# Minibinder design against an Owenweeksia hongkongensis lipocalin-like domain-containing protein

Target sequence: MGKYFLSIFLLITGNSIIAQVDIELLHKRWTQAFLNDSNAVVPIGLTRGGLDHIIFSEDGELTFEGAPMCGIGLNYYGDWALNSKDSILTLRYTSKQDIFSGESQIDETEVYKIEKLSPTNLILSELNSKDPRRLSWLYESK

Starting binder, 76 residues: SKISPSMVRFIEYRVQRHFEFLKRLIRKYGEDGEITFILNNVVVTLRVDDDGNIVVRMYFEDEPEEESQELRLSEQ

A model of the two together, with the target as the first chain:
């Protein structure tokens, strides 16, 4: 009786909204994906060009790997923080590295609402916009 | 055929995300002042106009380029 009741209780509490979604799901290298007209996260099949990636490290470090063309990189580095109550993800970029300027110091902040976080899908929406963009990311284990 | 609104918004986001960097790539590495991506089955060409905007043309690989859709983007 107690074992089964406790197991059911844990499943119920595990179903609460994003604040109960395992933050450990963020700790991986996400690949930029396409959010189609049906709100499904689908991979981008590239034949020419590169895809952006974003990495949320367990220690709070943030890496954005930009690949705007043919593997030519534009990387941003900084810190991330999650407000789990409100499902707000804050990205603070403190440096960037590109082929034209090398490394430089910056101070740029992006704030998103997490709309979906699963083992394979991450959907973020911009805050403070009348027409917020929704950004989608995909994880495929190797 | 028309490129879906979601794909157009995604392409616009990608260009805006890397706006100044793309302008420098186009100017330094452009072939006749243009660079090209192919995303899924959509060809995307970028050039910089005289006002410093990025002009984006998009068309399906299997359709004539004359059926392209165009955006003119300024830095946000």
């Amino acid at each position: 009786m107690g074992k089964y009741f406790l197991s059911i209780f844990l499943l119920i509490t595990g179903n609460s909204i994003i604040a109960q979604v395992d933050i450990e799901l963020l700790h991986k290298r996400w690949t930029q994906a396409f959010l189609n007209d049906s709100n499904a996260v689908v991979p981008i099949g590239l034949t020419r060009g590169g895809l952006d990636h974003i990495i949320f490290s367990e220690d709070g470090e943030l890496t954005f790997e930009g690949a705007p063309m043919c593997g030519i990189g534009l990387n941003y580095y900084g810190d991330w923080a999650l407000n789990s109550k409100d499902s707000i993800l804050t990205l603070r970029y403190t440096s960037k590295q590109d082929i034209f300027s090398g490394e430089s110091q910056i101070d740029e902040t992006e704030v998103y609402k997490i709309e979906k976080l699963s083992p394979t899908n991450l959907i973020l929406s911009e805050l403070n916009s009348k027409d917020p963009r929704r950004l989608s990311w995909l994880y495929e284990s190797k | 055929s028309k490129i879906s609104p979601s794909m157009v918004r995604f392409i616009e986001y990608r260009v805006q995300r890397h706006f100044e960097f793309l302008k420098r790539l186009i100017r330094k590495y452009g072939e006749d002042g243009e660079i090209t991506f192919i995303l899924n089955n959509v060809v995307v060409t970028l050039r910089v106009d005289d006002d410093g905007n990025i002009v984006v043309r998009m068309y399906f690989e299997d359709e004539p380029e004359e059926e392209s859709q165009e955006l003119r983007l300024s830095e946000q």

The binder's first helix lies across the target from Phe34 to Phe100, passing Pro68 and Met69, while its first strand and the following loop pair with the target loop at Gly45 and Thr47. Every structure here is predicted, and every binding outcome is inferred from those structures, not measured. Each trial mutates the best design so far, called the baseline.

## Trial 1: R14K, R17I

If R14K and R17I are introduced, the predicted verdict for binding is impairment. On the helix, Lys14 gains a salt bridge to target Asp52 but loses arginine's hydrogen bond to the target's Ala67 backbone. Ile17 only grazes target Phe64 and Tyr76, perhaps lacking arginine's reach.

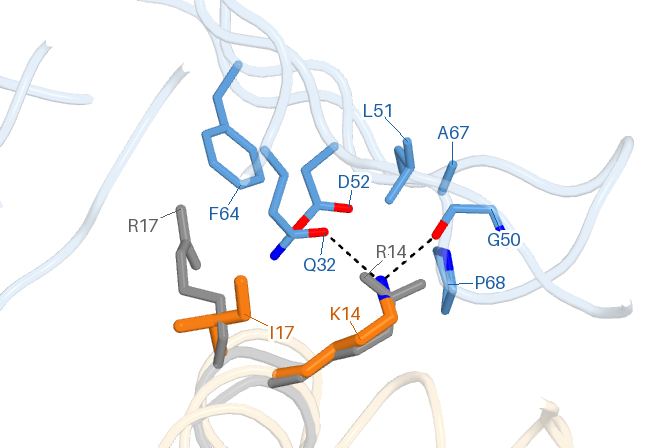
R14K and R17I near target Asp52, Phe64 and Ala67, with old side chains gray, new ones orange and target residues blue. The close-ups each come from a single predicted structure, whose polar contacts are dashed; a bond that most other predictions lack is treated as absent in the text.

## Trial 2: L25I, I35M

Carrying L25I and I35M, the binder is predicted to bind like the baseline, which stays. Helix residue 25 still meets target Met69, Ile72 and Phe100, and strand residue 35 still meets Met69. These hydrophobic contacts seem to tolerate modest reshaping.

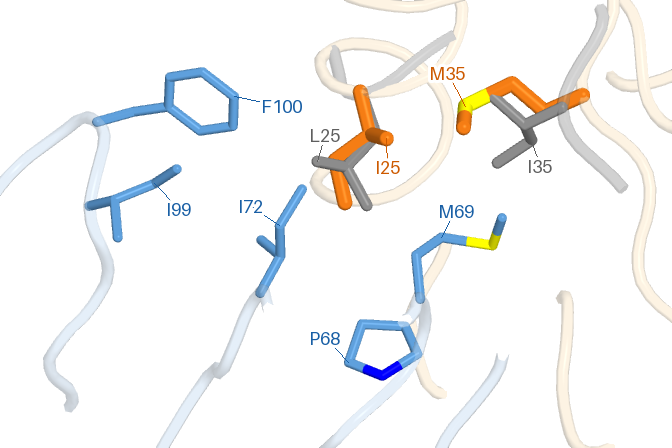
L25I and I35M beside target Met69, Ile72 and Phe100.

## Trial 3: V8A, H18N

Versus the baseline, the V8A/H18N variant is predicted to be the stronger binder, and both mutations carry forward. Helix position 8 makes no lasting contact either way. Asn18 gives up histidine's hydrogen bond to target Asp52 and only brushes Pro68 and Leu74. Binder Arg17 gains a salt bridge to target Glu110, so the benefit may be indirect.

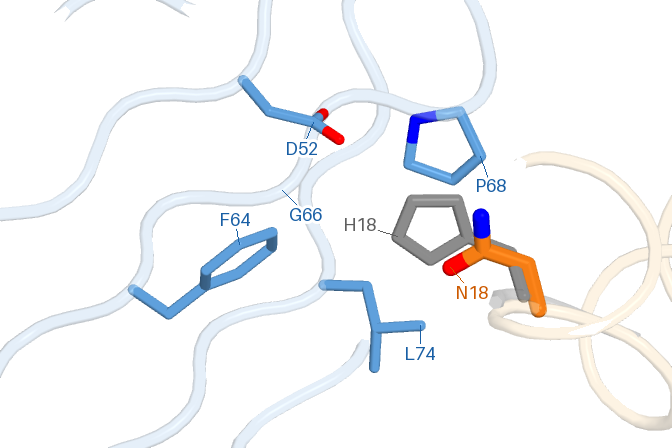
H18N near target Asp52, Pro68 and Leu74.

## Trial 4: Y13R, R14K, F37E

Variant Y13R/R14K/F37E behaves as a compromised binder in the prediction. Arg13 loses tyrosine's contact with target Leu135 and sits against the like-charged Arg133. Lys14 lacks arginine's salt bridge to target Asp52. On the strand, Glu37 trades packing against target Leu46 and Arg48 for hydrogen bonds to the Gly49 and Cys70 backbone, and binder Ile38 unpairs from target Thr47.

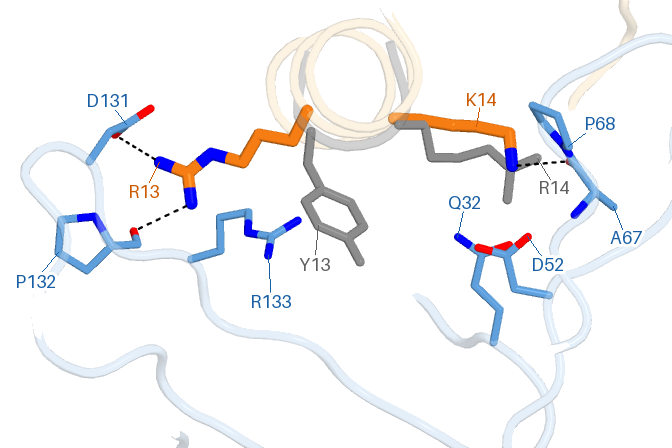
Y13R and R14K near target Asp52, Pro68 and Arg133.

## Trial 5: S4A, F10E, N40H

Should S4A, F10E and N40H be adopted, the target is expected to be held far more weakly. No reliable complex emerges, so only the old contacts offer clues. Ser4 hardly reaches the target, but Phe10 rests on target Gln32, Phe34 and Ile44, a largely nonpolar patch ill suited to glutamate. Loop residue Asn40 hydrogen-bonds to target Gly45.

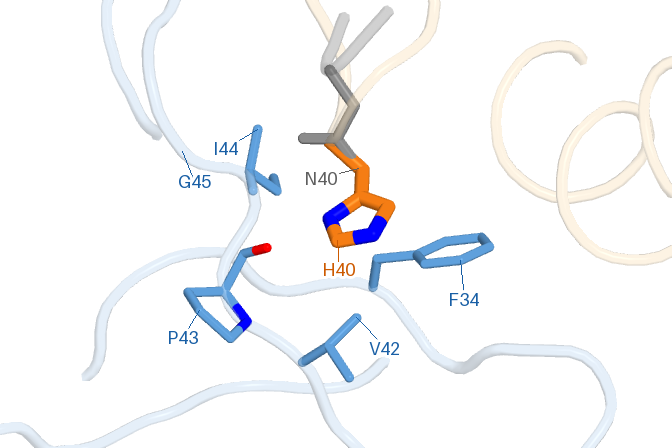
N40H near target Ile44 and Gly45.

## Trial 6: M7F, R14M, D32N

The predicted outcome of M7F, R14M and D32N is a gain in binding, and all three join the baseline. Phe7 keeps methionine's contact with target Phe34, now ring against ring. Met14 exchanges arginine's polar bonds to target Gly50 and Asp52 for packing against Gln32, Pro68 and Met69. Loop position 32 stays clear of the target. Better nonpolar packing is plausible, though no mutation is isolated.

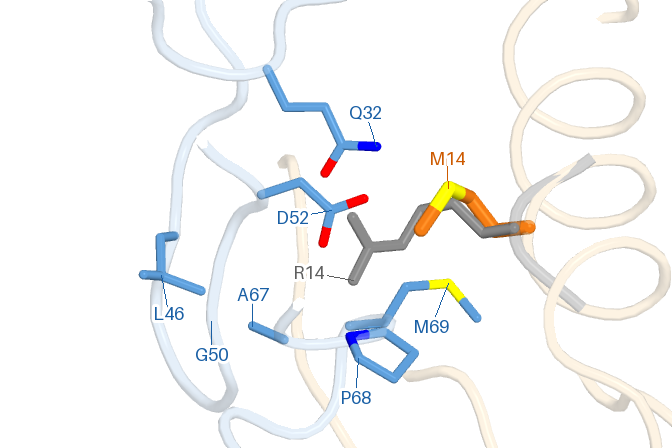
R14M among target Gln32, Asp52, Pro68 and Met69.

## Trial 7: V15I, R27K

If V15I and R27K are introduced, the computed verdict is impaired binding. Both helix positions are peripheral: residue 15 still only skims target Met69, and residue 27 has no lasting partner. Binder Met14 loses target Pro68 and binder Asn40 loses target Ile44, but the mutated residues' own contacts explain little.

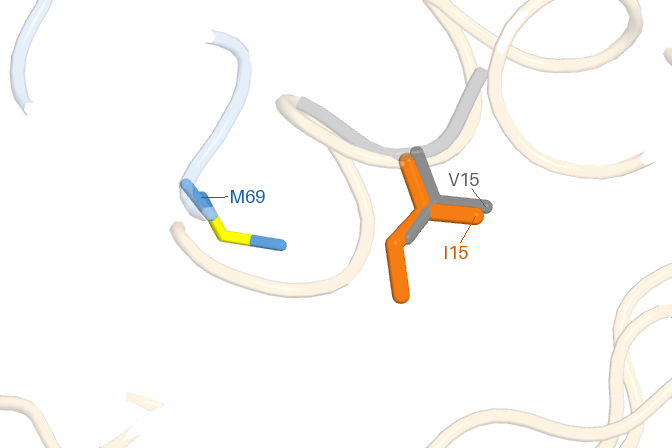
V15I beside target Met69.

## Trial 8: S6N, F10I, Q16D

Carrying S6N, F10I and Q16D, the binder is predicted to bind far worse than the baseline. Asn6 hydrogen-bonds to the target's Leu35 and Asn36 backbone but abandons serine's bonds to Asp37. Ile10 keeps target Phe34 while losing Gln32 and Ile44. Asp16 gains a salt bridge to target Arg133, apparently too little to offset a looser start to the helix.

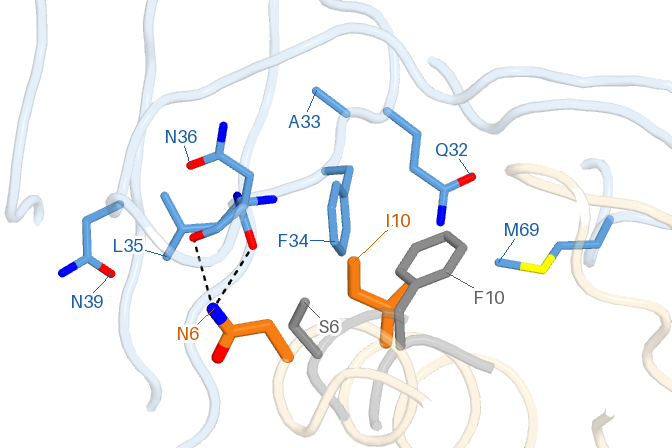
S6N and F10I near target Gln32, Phe34, Leu35 and Asn36.

## Trial 9: N18W, F21V, K28F

Versus the baseline, the N18W/F21V/K28F variant is predicted to be much the weaker binder. Trp18 extends from target Pro68 to Phe64, Gly66, Leu74 and Tyr76. However, Val21 retains only target Leu74, whereas phenylalanine also spans Pro68, Ile72, Asp98 and Phe100. Phe28 loses lysine's contact with target Phe100. The lost packing probably outweighs tryptophan's additions.

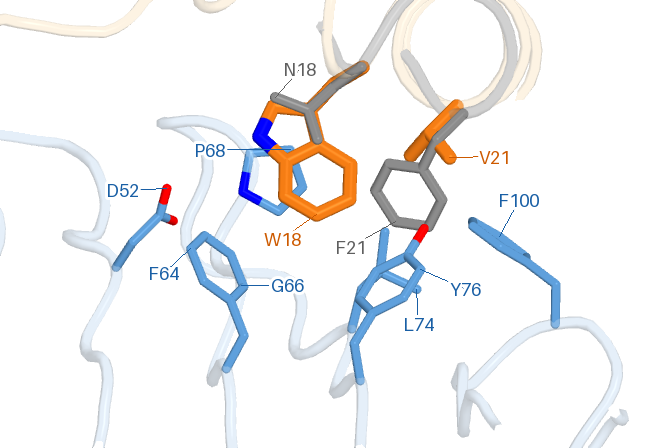
N18W and F21V near target Pro68, Leu74 and Phe100.

## Trial 10: F7Y, K28I, Y29F

Variant F7Y/K28I/Y29F behaves as a severely compromised binder in the model. Tyr7 still meets target Phe34, and Ile28 and Phe29, late in the helix, still meet target Phe100. Binder Met14 loses target Pro68, but the contacts do not account for so large a drop.

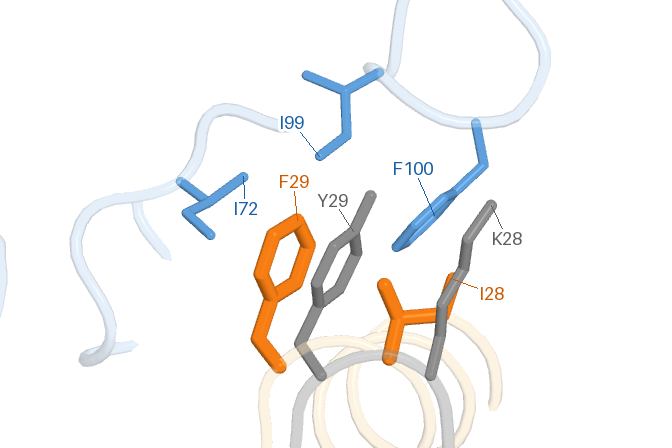
K28I and Y29F beside target Ile99 and Phe100.

## Trial 11: F10W, I11A, E12Y

Should F10W, I11A and E12Y be adopted, the predicted hold on the target is far weaker. Trp10 keeps target Phe34 and Ile44 but loses Gln32, suggesting a poorer fit for the larger ring. Ala11 drops a marginal contact with target Met69, and neutral Tyr12 forfeits glutamate's salt bridge to target Arg133.

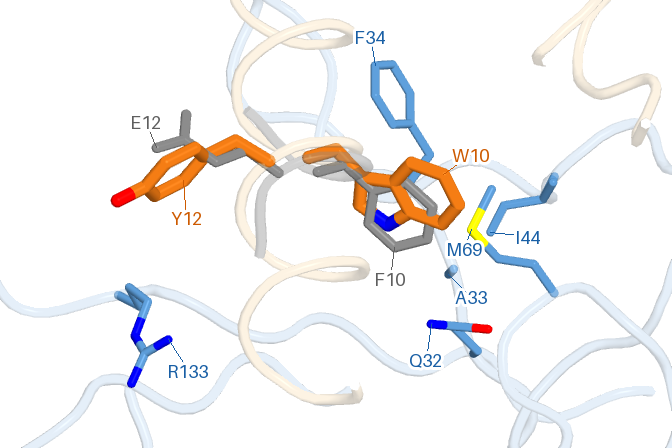
F10W and E12Y near target Gln32, Phe34, Ile44 and Arg133.

## Trial 12: E12K, R17E

The predicted outcome of E12K and R17E is a large loss of binding. Lys12 cannot keep the salt bridge to target Arg133. Glu17 forms its own with Arg133, but where arginine lightly touched target Phe64, it now puts negative charge near Glu110 and Glu126. Repulsion may add to the cost.

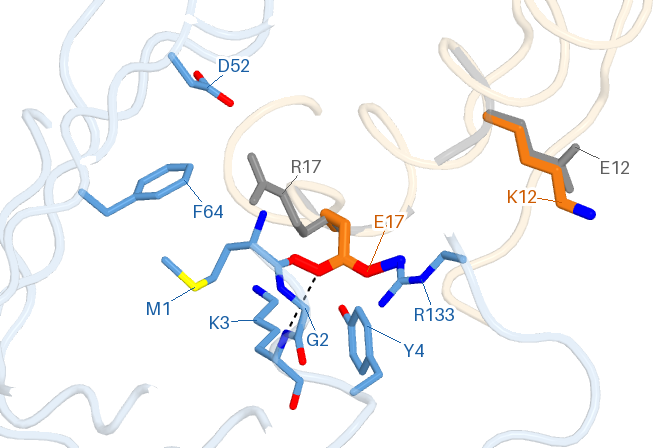
E12K and R17E near target Phe64 and Arg133.

## Trial 13: P5I, L25I, N40Q

If P5I, L25I and N40Q are introduced, the predicted verdict is severe impairment, with no dependable bound structure. In the baseline, Pro5 skims target Asp37, Leu25 meets Cys70, Ile72 and Phe100, and Asn40 engages Ile44 and Gly45. Since L25I was tolerated in trial 2, suspicion falls on losing proline's rigidity or lengthening the side chain at 40.

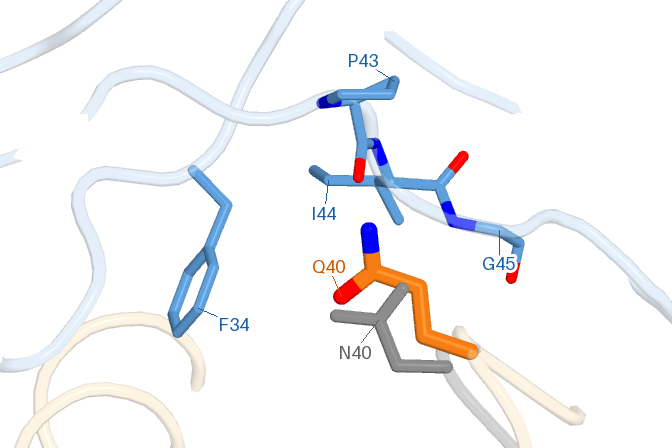
N40Q, overlaid on the baseline's pose, near target Ile44 and Gly45.

## Trial 14: F7V, I38L, L39I

Carrying F7V, I38L and L39I, the binder is expected to bind far worse than the baseline. Val7 still touches target Phe34. On the strand, Leu38 loses backbone pairing with target Thr47 and Arg48, and Ile39 keeps Met69 but loses Ile44 and Leu46. Binder Thr36 also releases target Arg48, suggesting that these seemingly conservative swaps dislodge the strand.

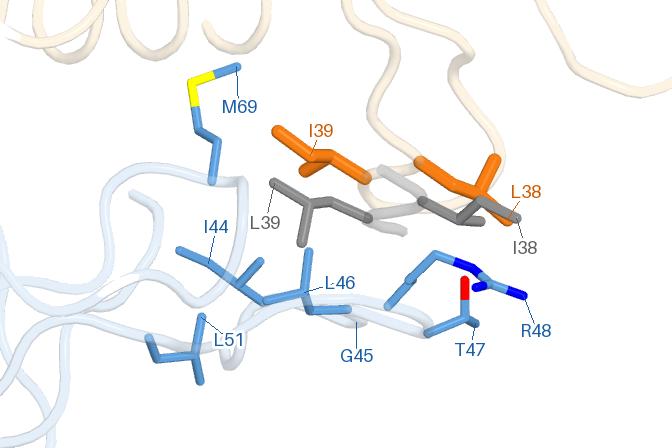
I38L and L39I beside target Ile44, Leu46, Thr47 and Arg48.

## Trial 15: Y13F, V15I, E75A

Versus the baseline, the Y13F/V15I/E75A variant is predicted to be the stronger binder, and it becomes the baseline. Phe13 keeps target Arg133 and Leu135 without tyrosine's hydroxyl. Ile15 stays marginal, and position 75, in a loop, stays out of contact. Binder Arg17 gains a hydrogen bond to target Tyr112 and packing against Leu135, which may help. V15I also featured in trial 7's loss, so its own effect is unclear.

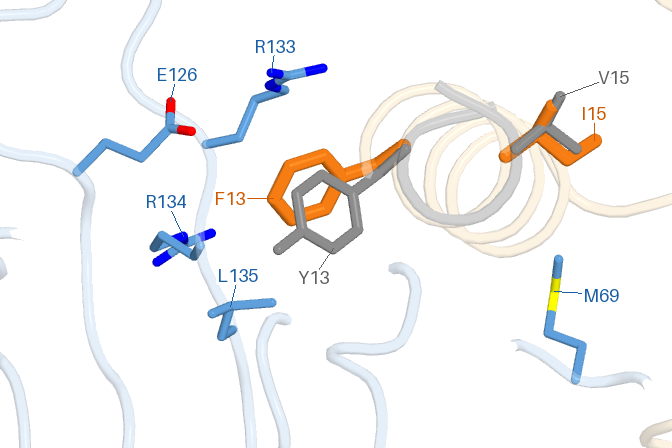
Y13F and V15I near target Met69, Arg133 and Leu135.

## Trial 16: R17F, F21E, E61L

Variant R17F/F21E/E61L behaves as a badly compromised binder in the prediction, which finds no trustworthy placement. Phe17 cannot reproduce arginine's bonds to target Glu110 and Tyr112. Glu21 would put charge into a hydrophobic patch beside the target's acidic Asp98. Loop residue Glu61 only grazes target Thr47 and seems less likely to matter.

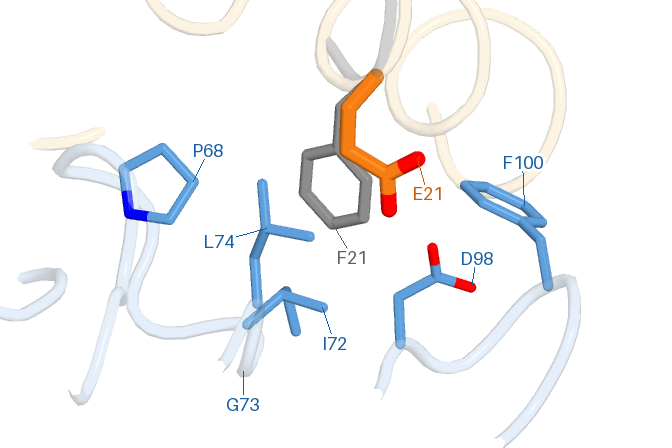
F21E, overlaid on the baseline's pose, near target Ile72, Leu74, Asp98 and Phe100.

## Final design

The best design comes from trial 15. It carries M7F, V8A, Y13F, R14M, V15I, H18N, D32N and E75A, and is predicted to bind far better than the start, with a confidently modelled interface.

Final sequence: SKISPSFARFIEFMIQRNFEFLKRLIRKYGENGEITFILNNVVVTLRVDDDGNIVVRMYFEDEPEEESQELRLSAQ

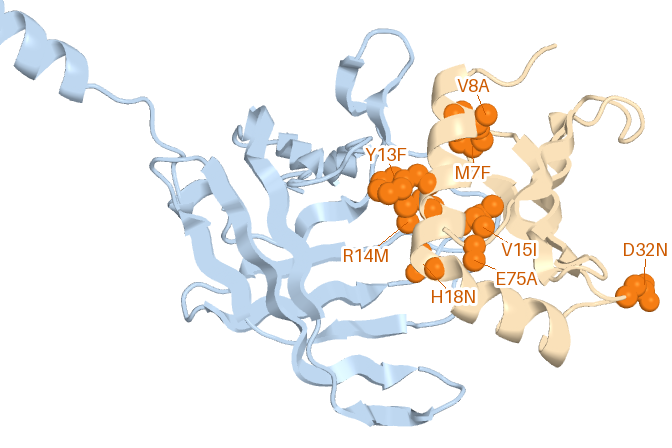
The final complex, with the target pale blue, the binder pale orange and side chains that differ from the start as orange spheres.

## What this target wants

Mutations were tested in groups, so single-position preferences are inferences. Along the binder's helix, the predictions favor hydrophobic side chains: Phe7 and Phe10 at target Phe34, Phe13 at Leu135, Met14 at Met69, and Phe21 with Leu25 at Ile72 and Phe100. Polar positions appear to suit a small Ser6 by target Asp37, a compact Asn18 by Pro68, an acidic residue 12 toward Arg133, and Arg17 reaching Glu110 and Tyr112. Binder Ile38, Leu39 and Asn40 hold the strand and adjoining loop against the target from Ile44 to Arg48.

The predictions disfavor resizing or charging Phe10 and Phe21, lysine at 14, reversing the charges at 12 and 17, and altering residues 38 to 40. Added contacts did not rescue the modelled variants that gave up these anchors.